# Mutational analysis of a nanobody designed against a bacterial thioesterase domain-containing protein

The target was a bacterial thioesterase domain-containing protein: MGFRAPIRVCFGDIDNAGIVYYPRVMHYFHLAMEEFFGSELKIDYAEVIHRRKVSLPTVHLESDFRRRLAYGDRIDMEVTVRRIGRTSITWGYRGYRLREREELAVEGHNVTVCVNNDTFEKMEVPEWLRKTLLPYLREPLEK

The starting nanobody, numbered sequentially rather than by an antibody scheme, was: EVQLVESGGGLVQAGGSLRLSCVASGIIVGLSMMAWYRQPPGNERDWVATISYKTIAYADSVKGRFTVSRDNAKNTLYLQMNSLEPEDTATYYCWDGEMNIWGQGTLVTVSS

All structures and effects on binding described here were predicted by computation, and none was measured.

## 1. M33W, W95T and N100M

Combining M33W in CDR1 with W95T and N100M in CDR3 gave a poorer predicted binder than the starting design, which remained the reference. Binder Met33 had rested against target Tyr45 and Ile49, binder Trp95 against target Ile49 and Ser55, and binder Asn100 against target Pro57. The variant could not be placed reliably on the target. Disrupted packing was a plausible cause, but no single mutation could be blamed.

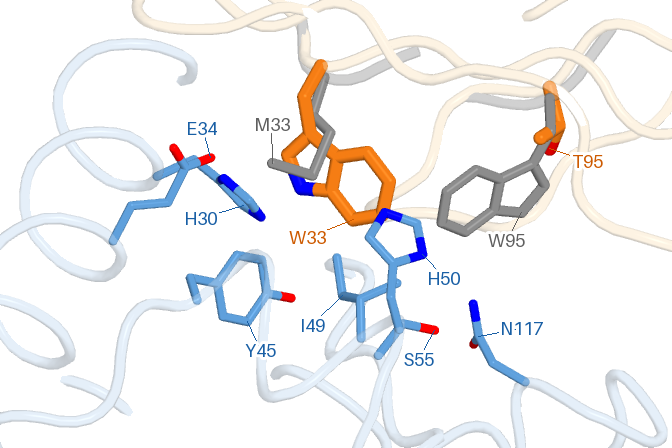
M33W and W95T are overlaid on the reference pose, with old side chains gray, new ones orange and target residues, including Tyr45, Ile49 and Ser55, blue. Only one of the repeated predictions is pictured each time, with dashes for its possible hydrogen bonds; some don't hold up in repeat predictions, and the text doesn't count them.

## 2. L31A

L31A, in CDR1, was predicted to be deleterious and was not kept. Binder Leu31 had lain against target His27, and with alanine the modelled arrangement became uncertain. A methyl group was probably too short to replace leucine against the histidine ring.

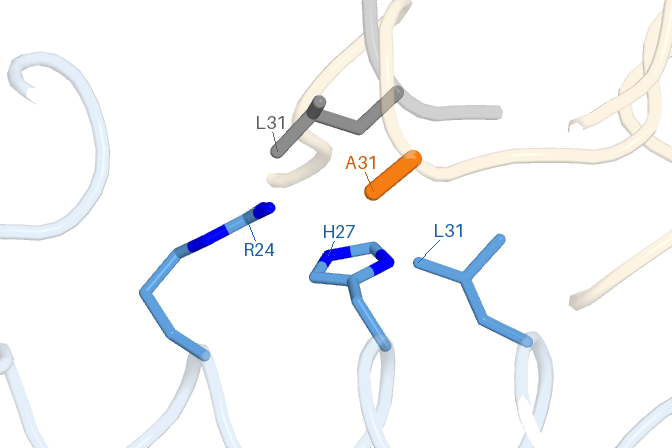
L31A is shown with target Arg24, His27 and Leu31.

## 3. E98F

The CDR3 mutation E98F produced a better predicted binder, which became the reference. Binder Glu98 had contacted target His27 and His30 and hydrogen-bonded to the former, but it also lay near the similarly charged target Glu34. Phenylalanine gave up that bond, retained both histidine contacts and added packing against target Thr58, while the backbone hydrogen bond to Thr58 persisted. Elsewhere, binder Leu31 gained contact with target Tyr28, and binder Met33 with target Ala46. The site appeared to suit a nonpolar group, with relief of charge repulsion perhaps contributing.

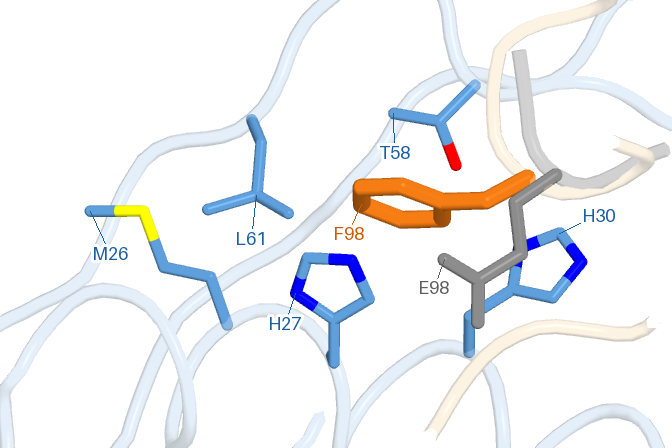
E98F is shown among target Met26, His27, His30 and Thr58.

## 4. L31N

With L31N, the nanobody was predicted to bind worse, so leucine was retained. It had contacted Arg24, His27 and Tyr28 along a target helix, whereas asparagine reached only the target's own Leu31. A new backbone hydrogen bond from binder Met33 to target Glu34 did not compensate. Together with the alanine result, this suggested that the position needed a sizeable hydrophobic side chain.

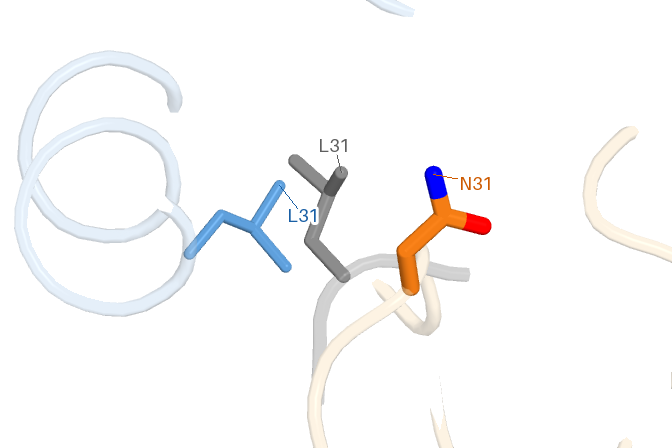
L31N is shown beside target Leu31, with the reference binder overlaid on the new pose.

## 5. Y53F

Y53F, in CDR2, was predicted to be neutral and left the reference unchanged. Both aromatic rings leaned against target Leu31, so the tyrosine hydroxyl seemed to contribute little in this background.

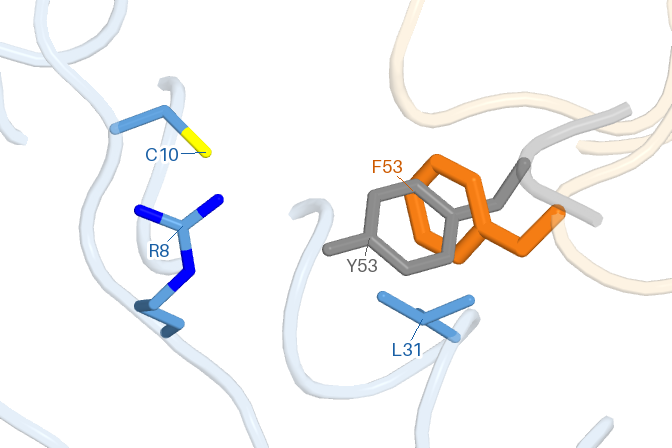
Y53F is shown with target Arg8, Cys10 and Leu31.

## 6. N100D

N100D gave a far poorer predicted binder and was discarded. Binder Asn100 had sat against Pro57 in a target loop, and no dependable pose emerged with aspartate. Because the two side chains are nearly identical in size, the likely difficulty was a negative charge beside a nonpolar surface, or the loss of the amide's hydrogen-bond donor.

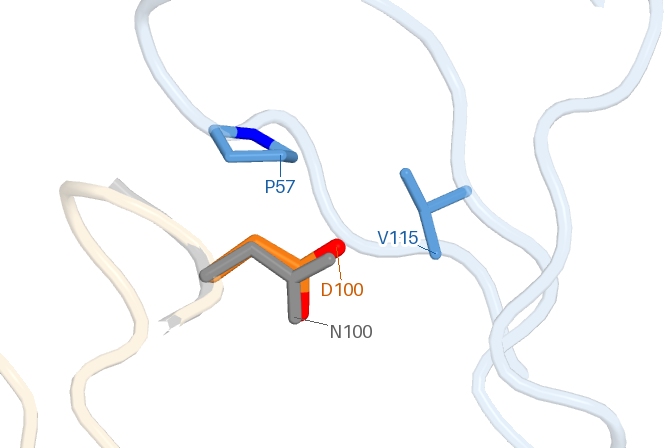
N100D is overlaid on the reference pose near target Pro57 and Val115.

## 7. I27S, M33L and T50Y

The variant carrying I27S and M33L in CDR1 and T50Y in CDR2 was predicted to bind worse and was not adopted. Binder Ile27 had only grazed target His27, while binder Met33 had contacted target Tyr45, Ala46 and Ile49. Binder Thr50 had both touched and hydrogen-bonded to target His50. The variant's placement was uncertain. Branched leucine or bulky tyrosine may have fitted poorly against this helix, but the three effects were not separated.

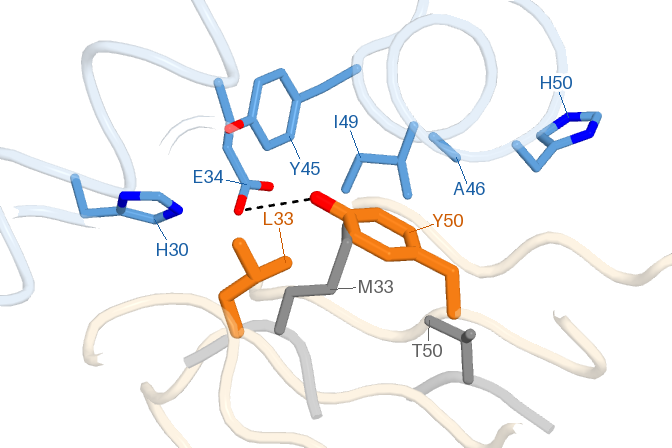
M33L and T50Y are shown with target Tyr45, Ala46, Ile49 and His50.

## 8. M99L

M99L, in CDR3, was predicted to be beneficial and joined E98F in the reference. Methionine had made marginal contact with target Pro57 and Thr58, whereas leucine settled against Thr58. Its more compact, less flexible side chain may have fitted this loop more closely.

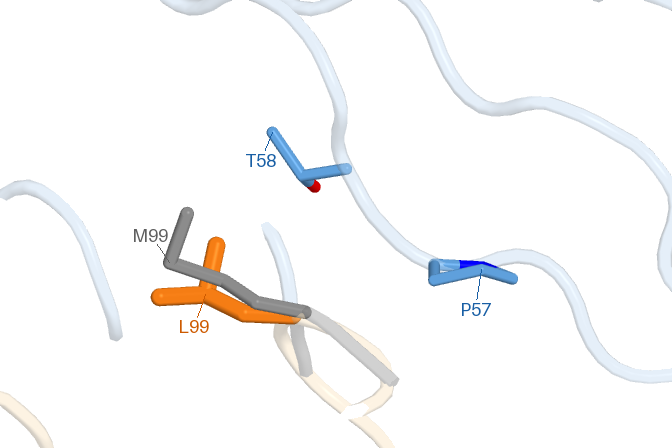
M99L is shown beside target Pro57 and Thr58.

## 9. S52G

The CDR2 variant S52G was a better predicted binder and became the reference. Neither serine nor glycine made persistent contact with the target, so the contacts did not explain the gain. Glycine may have let the loop adopt a more favorable backbone conformation.

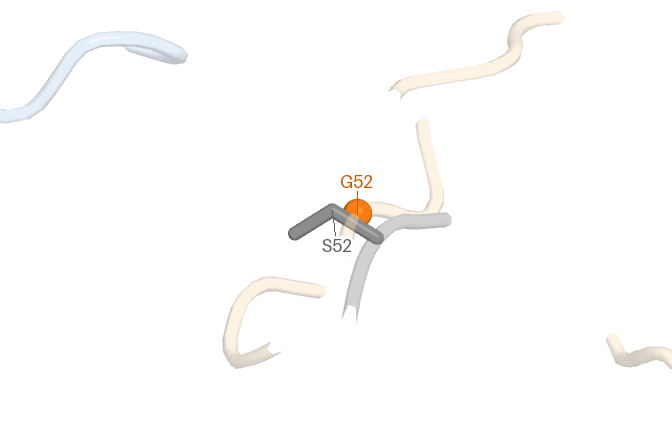
S52G is shown with no target residue near enough to be drawn.

## 10. I28H, G30R and F98V

Introduced together, I28H and G30R in CDR1 and F98V in CDR3 were predicted to be beneficial, and all were carried forward. Binder His28 kept isoleucine's contact with target Arg24 but lost its packing and backbone hydrogen bond with target His27. Where glycine had made no lasting contact, binder Arg30 reached target Cys10 and formed a salt bridge with target Asp13.

Binder Val98 preserved phenylalanine's contacts with target Met26 and His30 and the backbone bond to Thr58, although packing against His27 and Thr58 was lost. Binder Leu31 and Leu99 gained contacts with target Leu31 and Met26, respectively, and binder Met33 parted from target Ala46. The salt bridge offered an attractive explanation, but none of the mutations was tested alone.

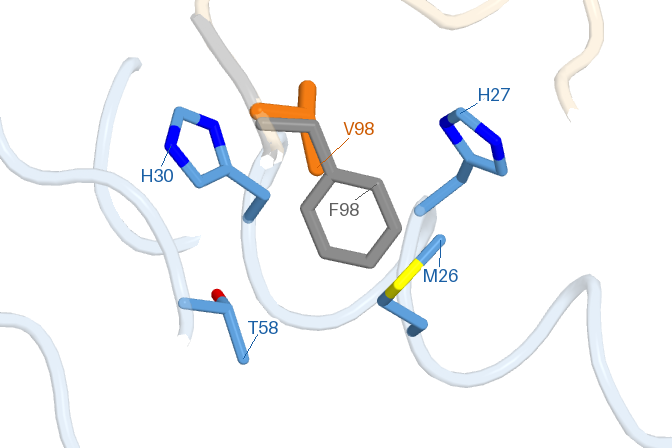
F98V is shown with target Met26, His27, His30 and Thr58.

## 11. Y53F

Applied to the updated reference, Y53F was predicted to be deleterious, and tyrosine stayed. Either ring again contacted target Leu31, leaving the loss unexplained by the contacts. The contrast with variant 5 suggested that the value of the hydroxyl depended on the surrounding sequence.

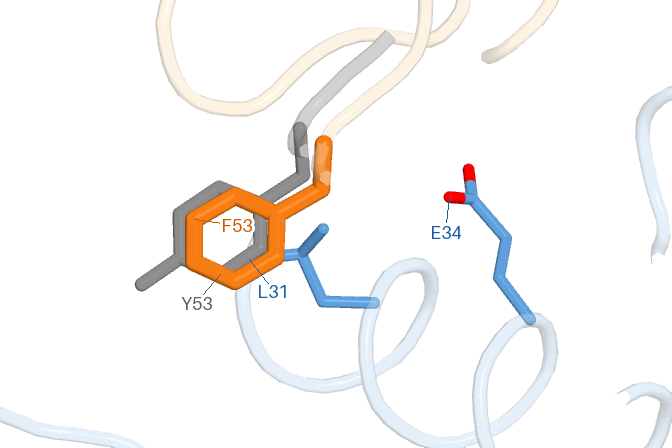
Y53F is shown near target Leu31 and Glu34.

## 12. S32Y

The CDR1 variant S32Y was predicted to bind far worse and was set aside. Serine had lightly brushed target His27, and with tyrosine the complex could not be modelled with confidence. There was probably too little room for an aromatic ring at this position.

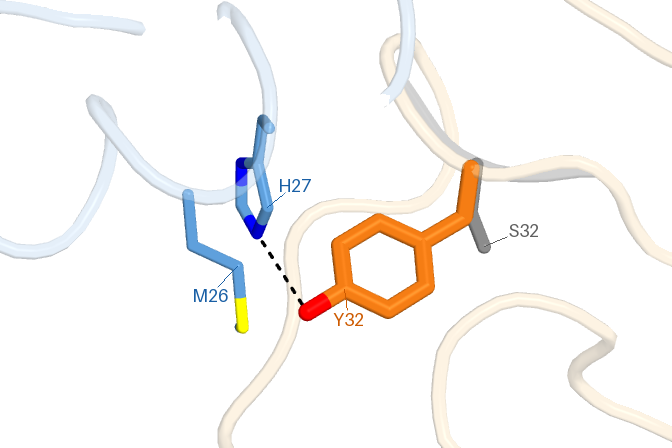
S32Y is shown with target Met26 and His27.

## 13. L31S, S32F and Y53S

Together, L31S, S32F and Y53S made a far poorer predicted binder, and the reference stood. Binder Leu31 had contacted target His27, Tyr28 and Leu31, with binder Ser32 skimming the first of these and binder Tyr53 resting on the last. No reliable pose was obtained for the variant. Loss of hydrophobic packing and crowding at position 32 would both agree with earlier results, although their shares could not be assigned.

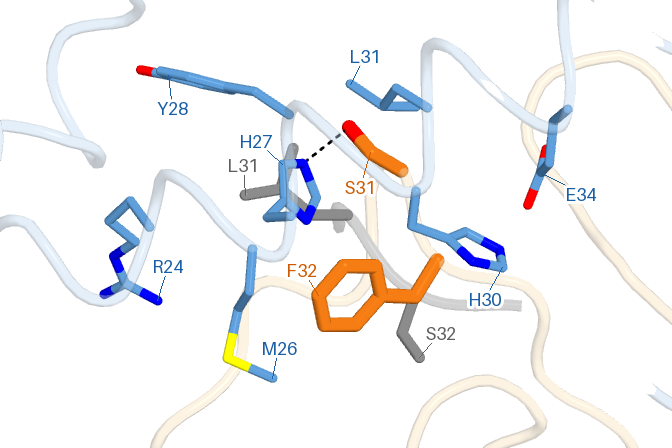
L31S and S32F are shown with target residues including His27, Tyr28 and Leu31.

## 14. H28Q

H28Q was predicted to be neutral, and histidine remained in the reference. Glutamine maintained the contact with target Arg24 and restored a backbone hydrogen bond to target His27. This CDR1 position appeared to accept either polar side chain, and the added bond brought no evident advantage.

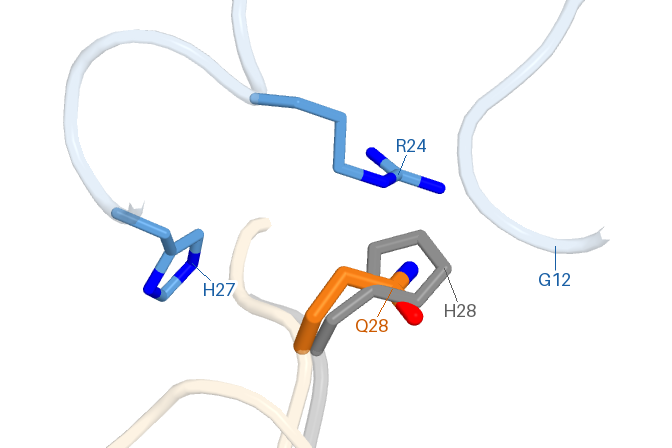
H28Q is shown with target Gly12, Arg24 and His27.

## 15. V98E

V98E, which reinstated the starting residue, was predicted to be strongly deleterious and was not retained. Glutamate regained the hydrogen bond and packing with target His27, and kept the His30 contact and the backbone bond to Thr58, but it lost valine's contact with target Met26. As in variant 3, a hydrogen bond apparently could not repay the cost of placing a carboxylate in this site.

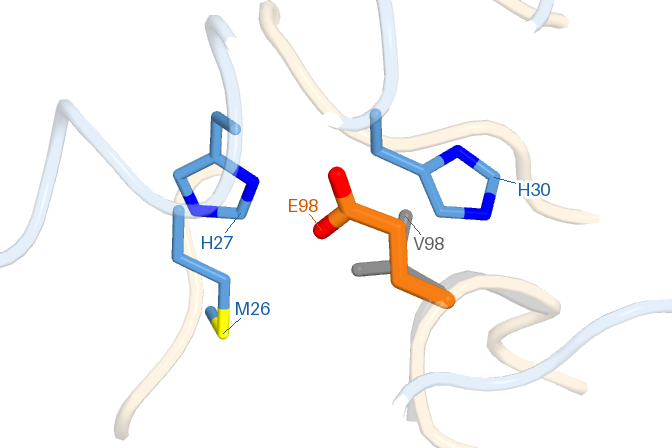
V98E is shown among target Met26, His27 and His30.

## The final design and the target's preferences

The best design was variant 10, which differed from the start by I28H, G30R, S52G, E98V and M99L. It was predicted to bind far better than the starting nanobody, with moderate confidence in the modelled interface.

Its sequence was: EVQLVESGGGLVQAGGSLRLSCVASGIHVRLSMMAWYRQPPGNERDWVATIGYKTIAYADSVKGRFTVSRDNAKNTLYLQMNSLEPEDTATYYCWDGVLNIWGQGTLVTVSS

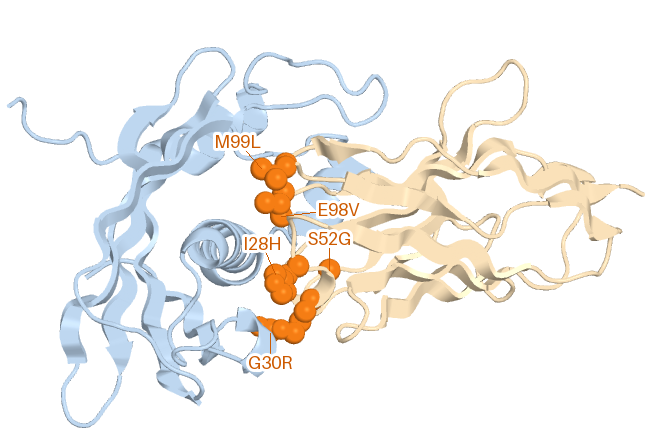
The final complex is shown with the target pale blue, the binder pale orange and the side chains that differ from the start as orange spheres.

The predictions favored hydrophobic side chains against the target surface formed by Met26, His27, Tyr28, His30 and Leu31. In the binder, this meant leucine at 31 and 99 and a nonpolar residue such as valine at 98, whose backbone bonded to target Thr58. They also favored glycine at 52, tyrosine at 53 in the final background, a small residue at 32 and neutral asparagine at 100. Position 28 accepted histidine or glutamine, while arginine at 30, opposite target Asp13, was supported only as part of a combination.

The rest of the modelled interface was not probed by single mutations. Framework Tyr37, Arg45 and Trp102 gathered around target Phe120, with Tyr37 also hydrogen-bonding to target Asn117. Binder Trp47 and Thr50 met target His50, binder Trp95 lay against target Ile49 and Ser55, and binder Met33 and Thr55 touched target Glu34 and Ala46, respectively. The predictions favored keeping this packing intact while avoiding acidic residues at binder positions 98 and 100, aromatic bulk at 32, and small or polar replacements at 31.